# Editing an antibody against a Pseudomonas DUF3969 family protein

The target was a DUF3969 family protein from Pseudomonas.

Target sequence: MKMICVPLTLEAMRLLDINDCPDSLLETIHLTDEDYKKLLISGAVETINNTLGKIIDDYEDESINTNEDLIKALAIFKDHLTPENSSIMKKLIHLNTIAIKNHTGLFFFF

Starting antibody Fv, with each chain numbered sequentially: VH: DVQLQQSGAELVRPGASVKLSCKASGYTSTNLYSHWVKQTPVHGLEWIGAIDIKYGDTAYSQKFKGKATKTADKSSSTAYMELRSLTSEDSAVYYCTITLFRHREPLYWGQGTLVTVSS VL: DIVMTQSPKSMSMSVGERVTLSCKASENVHKFLSWYQQKPEQSPKLLIYGISNRHTGVPDRFTGSGSATDFTLTLSSVQAEDLADYYCGQNRGDALTFGAGTKLELK

Here is the predicted structure of the unmutated complex.
């Protein structure tokens, strides 16, 4: 089961890094198999990997957790938004915005 | 400690509908991914589908599309499942279970709801 | 859907015997394999997650092992309280699937 989360505070992000973060301190989305396919077909993940040097892939854990990288990722998600993928892409845009606001990160547990 | 409290047993006639509920307590977040599982002696444990309580997104097993409809009330941390056009094949124990970020496998299970469809 | 196949269907045991239960997945489930215990009139309870990790409070006589598609639950010395149905389940994708179960009975 694939998940994406944003720590709501810097302390929550520190706790997440040591696998000890309470679920109440995270904003989490659960990725259906259909939404995962839509996300991959969009090209957003490939563009983020190439642009930011990330490895967002099946059975990999990855993060985007600097302000610079989060701003770039947000632009990429917005550029790849279509009517077909809007349900998942809008959630990612929302989580990305929360990560920027809270000075934390986007975390991918694929 | 999380507890899942399911609605009581149902005795219903063929062709009716029933709406089951599952309330989570002891959990302070709306990051709940709630699953429904049917159990019969013949088929064992069968996944029906899931709902993200915060976002309302659903997933359904192909077998149960058209039979089951899932909804949620995030303010009360309650998941609902309506079963339509009941037949004797729908007689089963129905469990709710949740998955969490730290435990992506079903960890907490409700007590089960017995549904009996008889004429 | 990923099909989970358990064997044997049932097993009669004496207290103190070593028990090995098999679970096979139709596809690679990676680490997303769990074992559940269900006693009569009770809901399933998590025993093992991530192939081999015991859930809190599970006795160390329960051992999970395997990889990819082939998995095993071992009880090193069966106790009377271990008499139950045992299920494997996978959570690799968004659809959960379970084996048909193995019934462990007292001889």
């Amino acid at each position: 089961m694939k998940m994406i989360c944003v720590p709501l505070t810097l302390e929550a992000m520190r706790l997440l890094d040591i696998n000890d973060c309470p679920d109440s301190l995270l904003e989490t989305i659960h990725l259906t198999d259909e939404d995962y396919k839509k996300l991959l077909i969009s090209g957003a993940v490939e563009t983020i990997n190439n642009t930011l040097g990330k490895i967002i892939d099946d059975y990999e854990d990855e993060s985007i957790n600097t302000n610079e990288d989060l701003i770039k990722a947000l632009a990429i998600f917005k550029d790849h938004l279509t009517p077909e993928n809007s349900s998942i892409m809008k959630k990612l845009i929302h989580l990305n915005t929360i990560a920027i606001k809270n000075h934390t990160g986007l975390f991918f547990f694929f | 400690d999380v507890q899942l409290q399911q609605s009581g047993a149902e005795l219903v006639r063929p062709g009716a509908s029933v709406k089951l509920s599952c309330k989570a307590s002891g959990y302070t977040s709306t990051n709940l991914y709630s699953h429904w599982v049917k159990q019969t002696p013949v088929h064992g444990l069968e996944w029906i589908g899931a709902i993200d309580i915060k976002y309302g997104d659903t997933a359904y097993s192909q077998k149960f599309k058209g039979k089951a409809t899932k909804t949620a009330d995030k303010s009360s941390s309650t998941a609902y499942m309506e079963l339509r056009s009941l037949t004797s094949e729908d007689s089963a124990v129905y469990y709710c279970t949740i998955t969490l970020f730290r435990h992506r496998e079903p960890l907490y299970w409700g007590q089960g709801t017995l549904v009996t469809v008889s004429s | 859907d990923i099909v989970m196949t358990q064997s044997p269907k049932s097993m009669s045991m004496s207290v103190g015997e070593r028990v090995t239960l098999s679970c096979k997945a139709s596809e690679n489930v990676h680490k997303f394999l769990s074992w559940y215990q269900q006693k009569p009139e009770q809901s399933p309870k998590l025993l093992i997650y991530g192939i081999s990790n015991r859930h809190t409070g599970v006795p160390d006589r329960f051992t999970g092992s395997g990889s990819a598609t082939d998995f095993t639950l071992t009880l090193s010395s069966v106790q009377a309280e271990d008499l139950a149905d045992y299920y494997c389940g996978q959570n690799r994708g968004d659809a959960l699937t379970f084996g048909a179960g193995t019934k462990l009975e007292l001889k």

All structures and binding changes described here are computed predictions, not experimental observations.

## Candidate 1

Swapping in heavy-chain Y27->V/S29->K/R104->M left a much weaker predicted binder than the starting design, which remained the reference.

In the reference, heavy-chain Y27 hydrogen-bonded to target D23, and S29 rested against target S24. Heavy-chain R104 lay against target M3 and F109 and hydrogen-bonded to the backbone of target M1 and F109. Valine and methionine cannot donate those side-chain bonds, which may explain the loss, but the variant could not be placed reliably on the target.

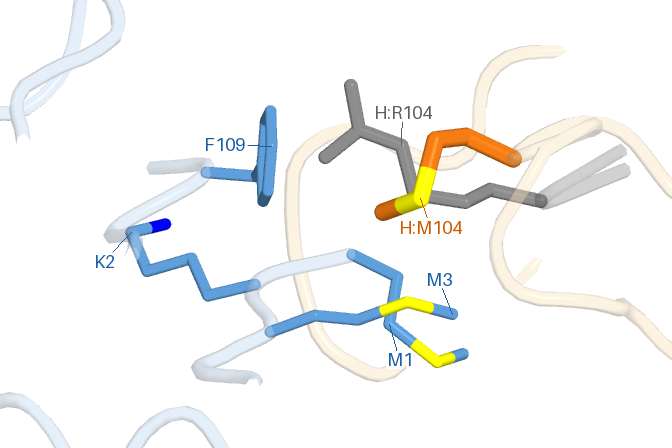
Heavy-chain R104->M near target M1, K2, M3 and F109, with the old side chain gray, the new one orange and target residues blue. Here and below, any dashes link polar atoms that lie close in one sampled model; the text goes by what most predictions agree on, which may be fewer bonds.

## Candidate 2

Heavy-chain F101->L with light-chain H30->Y yielded a binder predicted to grip more firmly, and it became the reference.

In CDR-H3, F101 had covered a hydrophobic patch of target M3, C5, L16, L26 and F109, with a backbone hydrogen bond to target D23. Leucine kept only target M3 and F109, while heavy-chain T99 also reached M3. In CDR-L1, tyrosine lay against target Y59 as histidine had. Its larger ring may suit that aromatic neighbor, but neither edit could be credited alone.

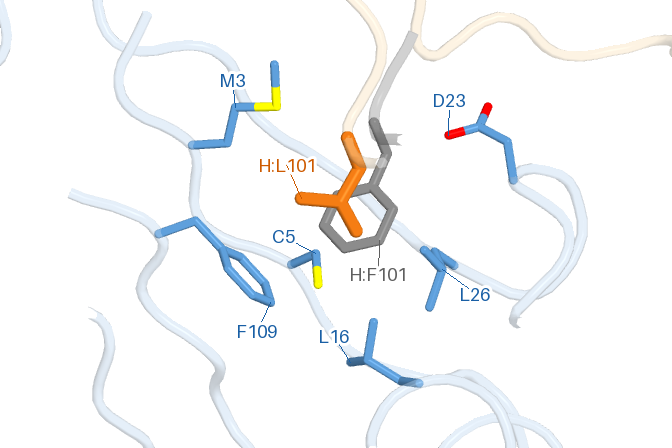
Heavy-chain F101->L beside target M3, C5, L16, D23, L26 and F109.

## Candidate 3

For heavy-chain T99->E/L100->T/R102->Q, the prediction was tighter binding, and all three CDR-H3 edits were carried forward.

E99 replaced packing against target M1 with a hydrogen bond to its backbone. Q102 gave up arginine's salt bridge to target D20 but formed hydrogen bonds involving the backbone of target N19. Position 100 only grazed target M3 with either side chain. Heavy-chain R104 also gained a salt bridge to target D61, though it left target M3. The new polar contacts plausibly outweighed those lost.

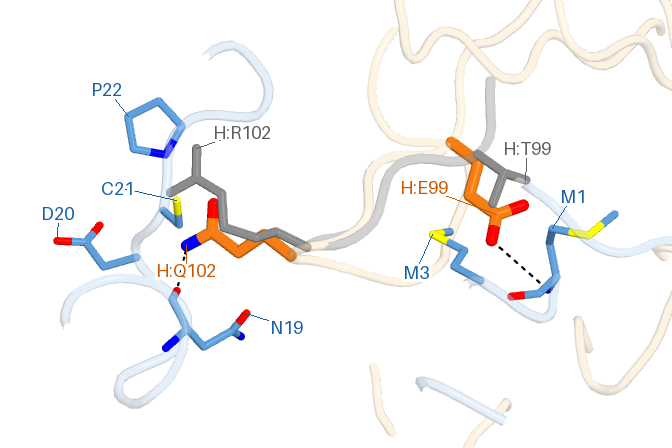
Heavy-chain R102->Q and T99->E with target M1, M3, N19 and D20.

## Candidate 4

Heavy-chain S34->L/E105->T/P106->A improved predicted binding and gave the new reference.

None of these positions touched the target consistently, before or after, and some contacts elsewhere disappeared, including the hydrogen bond from heavy-chain Y27 to target D23. The contacts therefore did not explain the gain. The edits may have changed how CDR-H1 and CDR-H3 were supported, or helped by removing a negative charge opposite an acidic target.

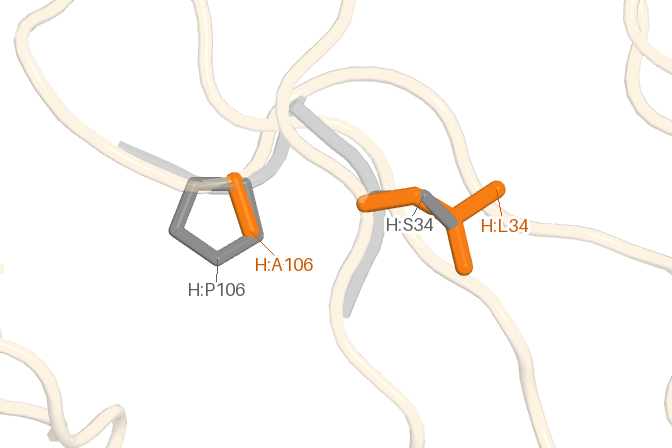
Heavy-chain S34->L and P106->A, with no target residue close enough to draw.

## Candidate 5

The computed affinity of heavy-chain E99->I/L101->F with light-chain Y30->H came out far behind, so the reference stood.

Isoleucine could not keep the hydrogen bond from E99 to target M1, and light-chain H30 lost touch with target Y59. F101 spread across more of the hydrophobic patch, yet heavy-chain N31 lost its bond to the backbone of target D23, and D52 its bond to target H30. Broader packing apparently did not make up for these losses.

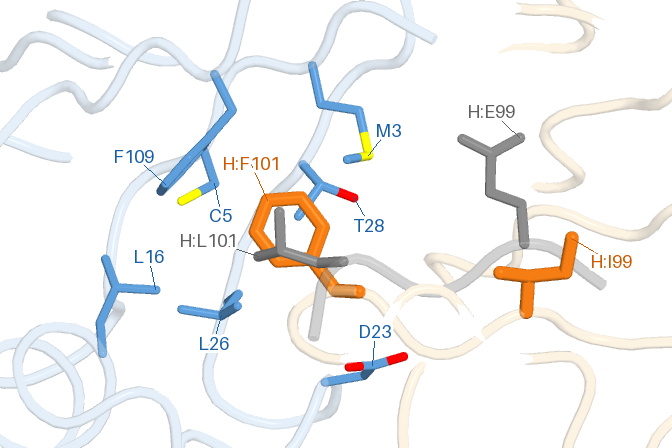
Heavy-chain L101->F and E99->I with target M3, C5, D23, L26, T28 and F109.

## Candidate 6

Introducing heavy-chain L101->M/Q102->R with light-chain Y30->H left a weaker predicted binder, which was set aside.

M101 added packing on target C5 and L26, R102 recovered the salt bridge to target D20, and light-chain H30 still met target Y59. However, one hydrogen bond to target N19 went, as did those from heavy-chain E99 and N31 to the backbone of target M1 and D23, respectively. Those bonds may have been worth more than the salt bridge.

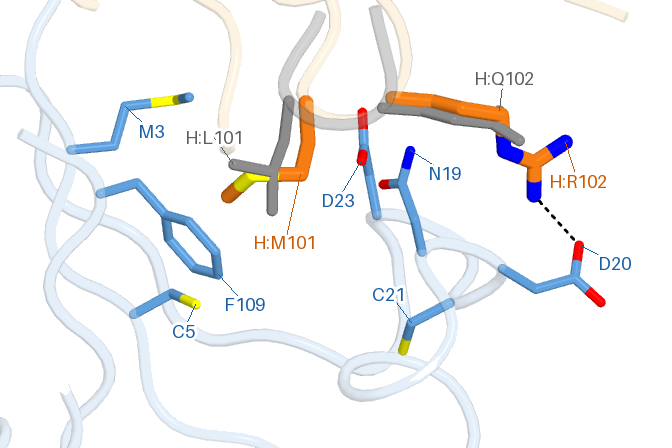
Heavy-chain L101->M and Q102->R with target M3, C5, N19, D20 and F109.

## Candidate 7

Heavy-chain N31->D/L101->T with light-chain F32->L gave a less firm modelled grip, and the reference was unchanged.

In CDR-H1, N31 had hydrogen-bonded to the backbone of target D23, L26 and T28. Aspartate, which lacks the amide's donor group, kept only the T28 bond and brought a negative charge near target E27. T101 gained hydrogen bonds to target D23 and T28 but left target F109, while light-chain L32 lost the aromatic contact with target Y59. Any of these losses could have contributed.

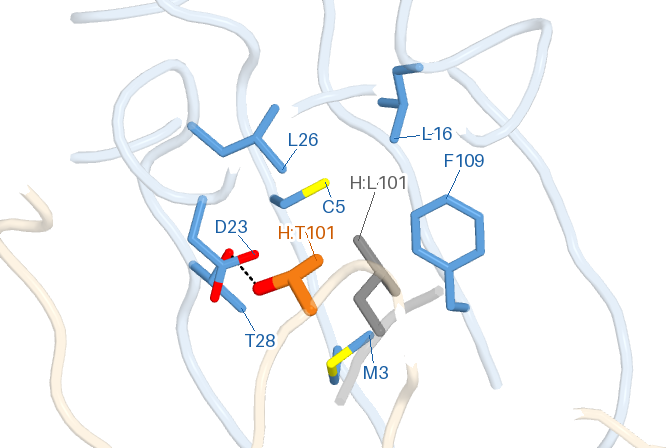
Heavy-chain L101->T with target M3, D23, L26, T28 and F109.

## Candidate 8

Light-chain Y30->R/D94->N was predicted to bind far more loosely than the reference and was dropped.

R30 still touched target Y59 and added a hydrogen bond to the backbone of target D58. In CDR-L3, N94 removed a like-charge pairing with target D33, but also lost a hydrogen bond to it. Elsewhere, light-chain F32 left target Y59, heavy-chain R104 lost target D61, and heavy-chain Y55 lost its bond to target E27. The cost seemed to be spread across the interface.

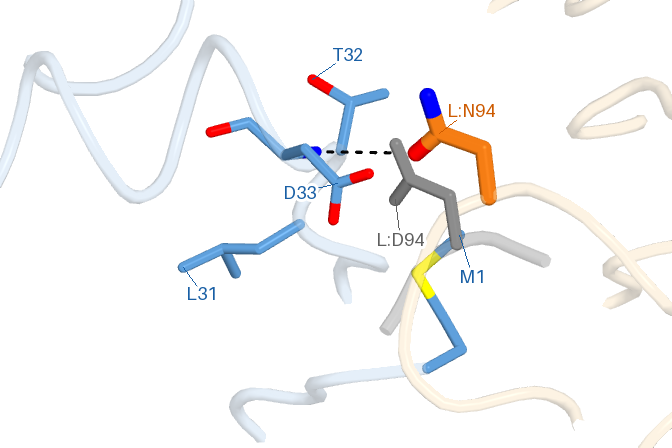
Light-chain D94->N beside target M1, L31, T32 and D33.

## Candidate 9

Heavy-chain N31->H/Y55->G/E99->D sharply impaired predicted binding and was not kept.

The antibody adopted a different pose. H31 touched target L40 in place of asparagine's backbone partners. In CDR-H2, glycine lost the tyrosine's hydrogen bond to target E27 and its packing on target I29 and K91. The shorter D99 made no lasting contact. Removing several anchors together probably unseated the original pose.

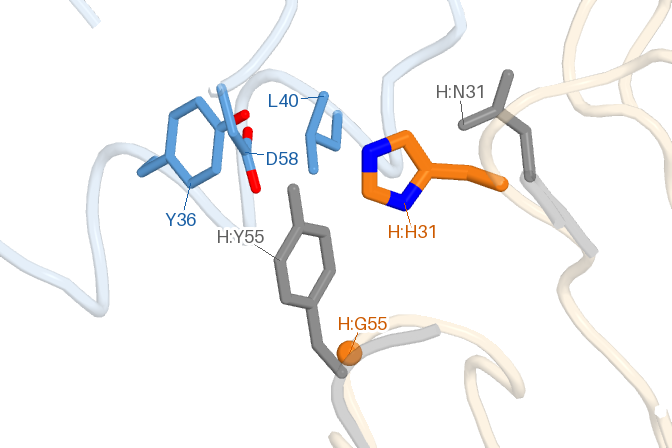
Heavy-chain N31->H and Y55->G near target Y36, L40 and D58, with the old binder laid onto the new pose.

## Candidate 10

In predicted affinity, heavy-chain E99->I/L101->F with light-chain R92->S fell far short of the reference, which stayed.

Light-chain R92 had both hydrogen-bonded to target Y59 and lain against it, and the short serine did neither. I99 again lost target M1. F101 covered more of the patch, but the pose shifted and heavy-chain S29 left target D23 and S24. Light-chain Y30 was retained this time, so it could not rescue this combination.

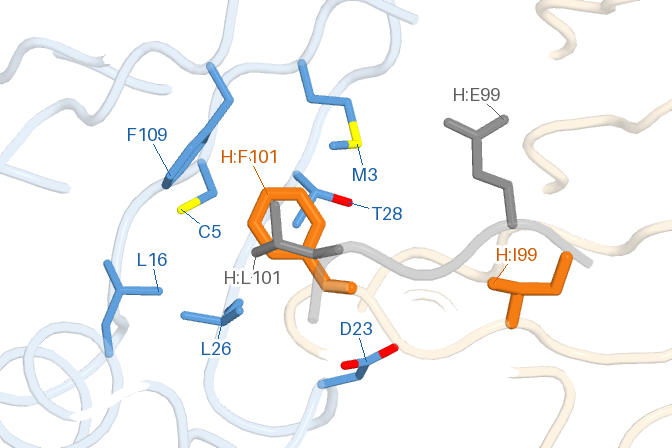
Heavy-chain L101->F and E99->I with target M3, C5, D23, L26, T28 and F109.

## Candidate 11

Swapping in heavy-chain L101->F/T105->E with light-chain Y30->H made the binder much weaker in the prediction, and the reference held.

All three edits restored starting residues. F101 added target L16 and L26, E105 had no stable partner, and light-chain H30 kept target Y59. Meanwhile, heavy-chain N31, E99 and Q102 each lost a hydrogen bond, to target T28, M1 and N19 respectively. The bulky ring may have displaced its neighbors, although its effect was not isolated.

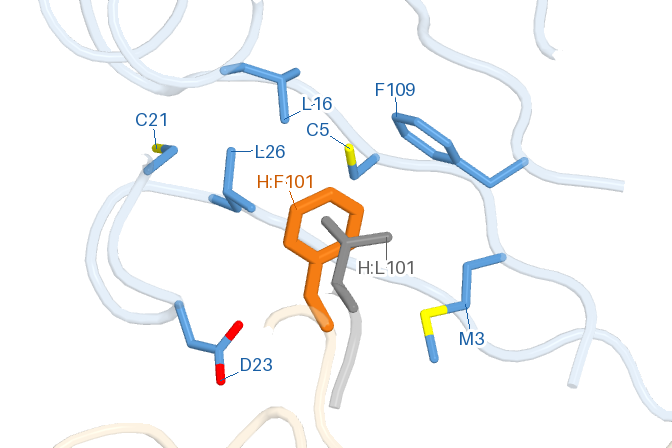
Heavy-chain L101->F with target M3, L16, L26 and F109.

## Candidate 12

Heavy-chain Y55->D/R104->K with light-chain F32->N yielded a far less firm predicted grip and was discarded.

D55 formed a salt bridge with target K91 but gave up tyrosine's packing and its bond to target E27. K104 kept the salt bridge to target D61, yet lost the backbone bonds to target M1 and F109 that arginine's branched tip had made. Light-chain N32 and R92 both lost target Y59. Charge pairing seemed a poor substitute for shape and hydrogen bonding.

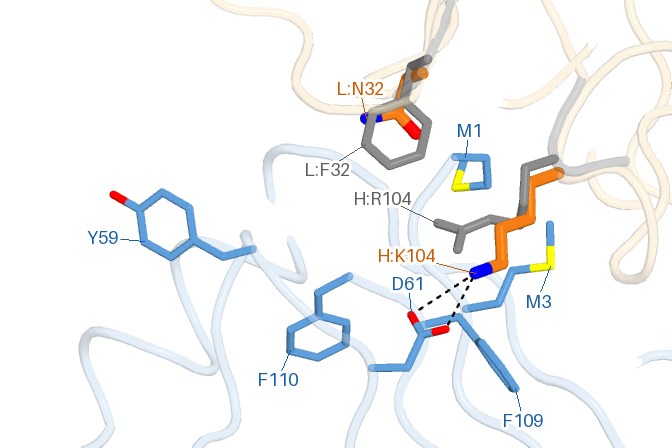
Heavy-chain R104->K and light-chain F32->N with target M1, Y59, D61 and F109.

## Candidate 13

With light-chain R92->D/D94->E, predicted binding was much looser, so neither edit was adopted.

No dependable pose emerged. In the reference, R92 held target Y59, and D94 fitted against target T32 and D33 with hydrogen bonds involving the backbone. Reversing a positive charge and lengthening an acidic side chain may have increased repulsion from this acidic surface.

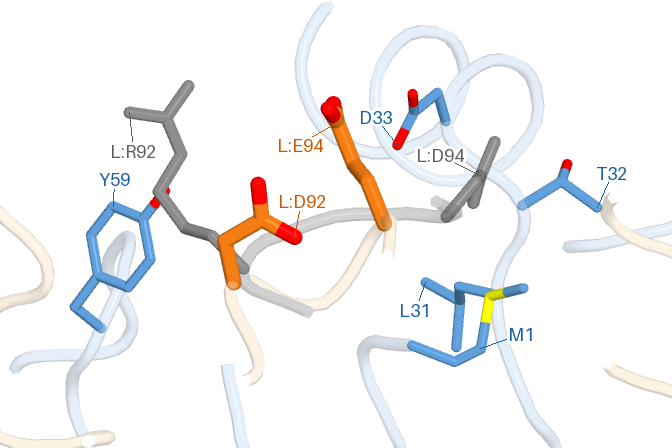
Light-chain D94->E and R92->D with target T32, D33 and Y59.

## Candidate 14

Heavy-chain Y55->K with light-chain Y30->F/D94->L greatly impaired computed binding, leaving the reference in place.

The placement of this variant was too uncertain to read contacts from. Lysine would put a positive charge near target K91, and leucine could not hydrogen-bond through its side chain to target D33. Phenylalanine was the mildest edit, but its own effect remained unknown.

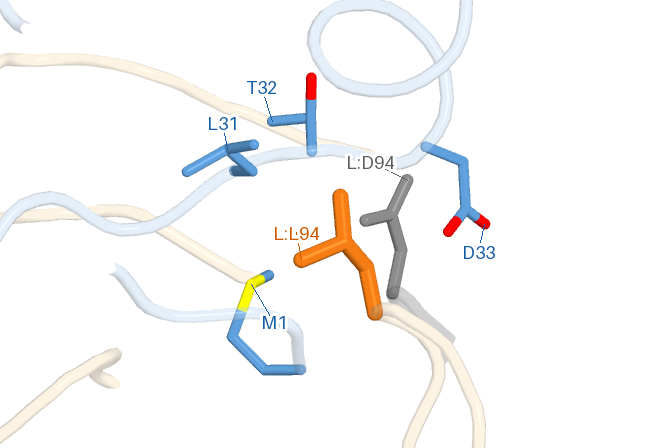
Light-chain D94->L near target T32 and D33, with the variant laid onto the earlier design's pose.

## Candidate 15

The predicted affinity of heavy-chain N31->L/K54->M came out far behind, and the pair was rejected.

L31 lost all of asparagine's backbone bonds and only brushed target D23 and H30. M54 lost the salt bridge to target E27, and neighboring heavy-chain Y55 lost its bond to the same residue. Hydrophobic side chains probably left this polar strand edge without partners.

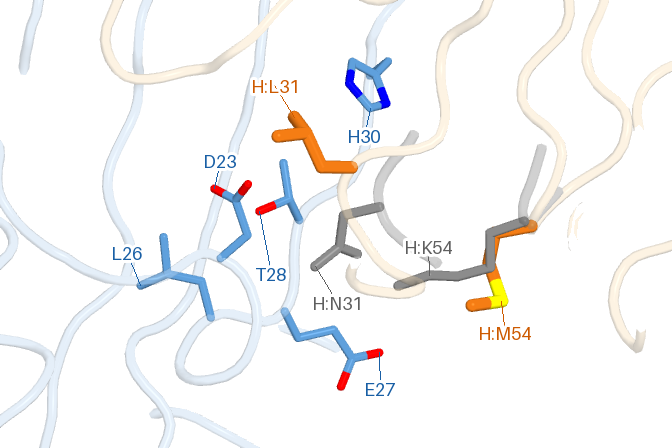
Heavy-chain N31->L and K54->M with target D23, L26, E27, T28 and H30.

## Candidate 16

Introducing heavy-chain Y33->N/L101->F with light-chain N91->W left a much weaker predicted binder, and the reference stayed.

Heavy-chain N33 kept target H30 but lost tyrosine's packing on target M1. Light-chain W91 lost the backbone-to-backbone bond to that same methionine, perhaps through its bulk. F101 again broadened its packing, while heavy-chain Q102 lost its bonds to target N19.

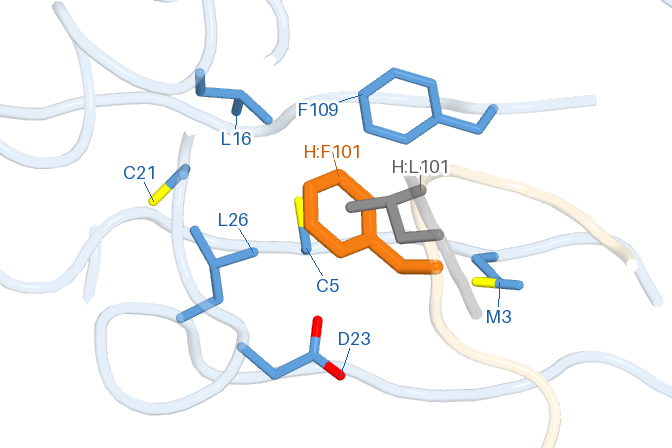
Heavy-chain L101->F with target M3, C5, L16, L26 and F109.

## Candidate 17

Heavy-chain Y33->I/L101->F with light-chain R92->S gave a far less firm modelled grip and was not kept.

Heavy-chain I33 preserved packing on target M1 and H30, and F101 added target L16 and L26. Light-chain S92 touched target Y59 without hydrogen-bonding to it. Heavy-chain N31 and Q102 lost bonds to target T28 and N19, respectively, so extra packing again coincided with fewer polar anchors.

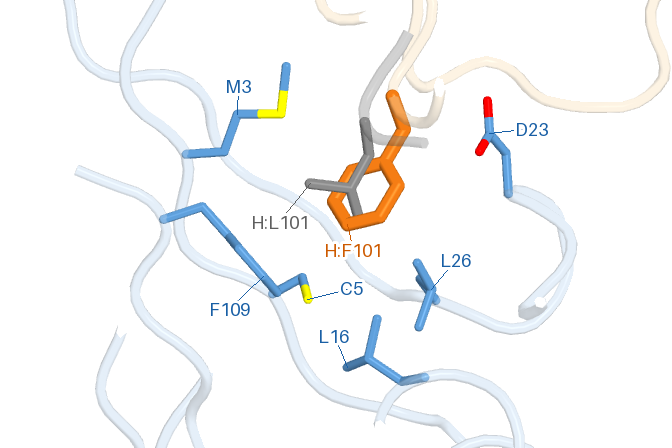
Heavy-chain L101->F with target M3, L16, L26 and F109.

## What the predictions favor

Candidate 4 was the best overall, with a confidently modelled interface and far stronger predicted binding than the start. It carried heavy-chain S34->L/T99->E/L100->T/F101->L/R102->Q/E105->T/P106->A and light-chain H30->Y.

Final sequence: VH: DVQLQQSGAELVRPGASVKLSCKASGYTSTNLYLHWVKQTPVHGLEWIGAIDIKYGDTAYSQKFKGKATKTADKSSSTAYMELRSLTSEDSAVYYCTIETLQHRTALYWGQGTLVTVSS VL: DIVMTQSPKSMSMSVGERVTLSCKASENVYKFLSWYQQKPEQSPKLLIYGISNRHTGVPDRFTGSGSATDFTLTLSSVQAEDLADYYCGQNRGDALTFGAGTKLELK

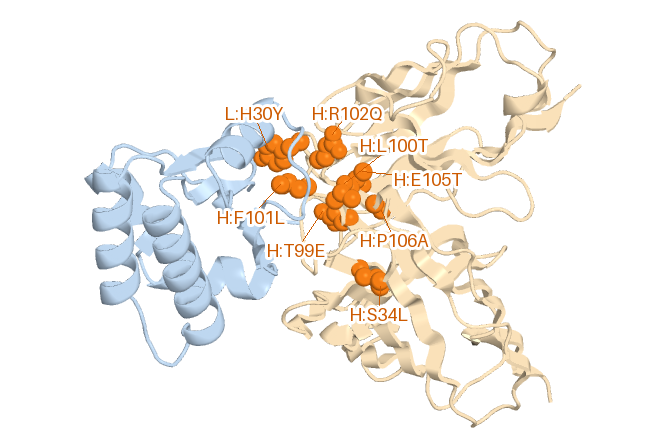
The final complex, with the target pale blue, the binder pale orange and side chains that differ from the start as orange spheres.

Edits always came in groups, so single-position preferences are inferences. The predictions favored heavy-chain side chains that hydrogen-bond to exposed target backbone: N31 at target D23, L26 and T28, E99 at target M1, Q102 at target N19, and R104 at target M1 and F109. They also favored heavy-chain K54 and Y55 at target E27, and a modest leucine at heavy-chain 101 against target M3 and F109. Heavy-chain L34, T105 and A106 accompanied a gain without direct contact.

Target Y59 was best served by light-chain Y30 and F32, both aromatic, and the long R92. Target M1 suited heavy-chain Y33 and the backbone of light-chain N91, and light-chain D94 seemed worth keeping despite its proximity to target D33.

The predictions argued against replacing polar anchors with hydrophobic residues, adding acids near target E27 or D33, and enlarging heavy-chain 101 for extra packing at the expense of the surrounding hydrogen bonds.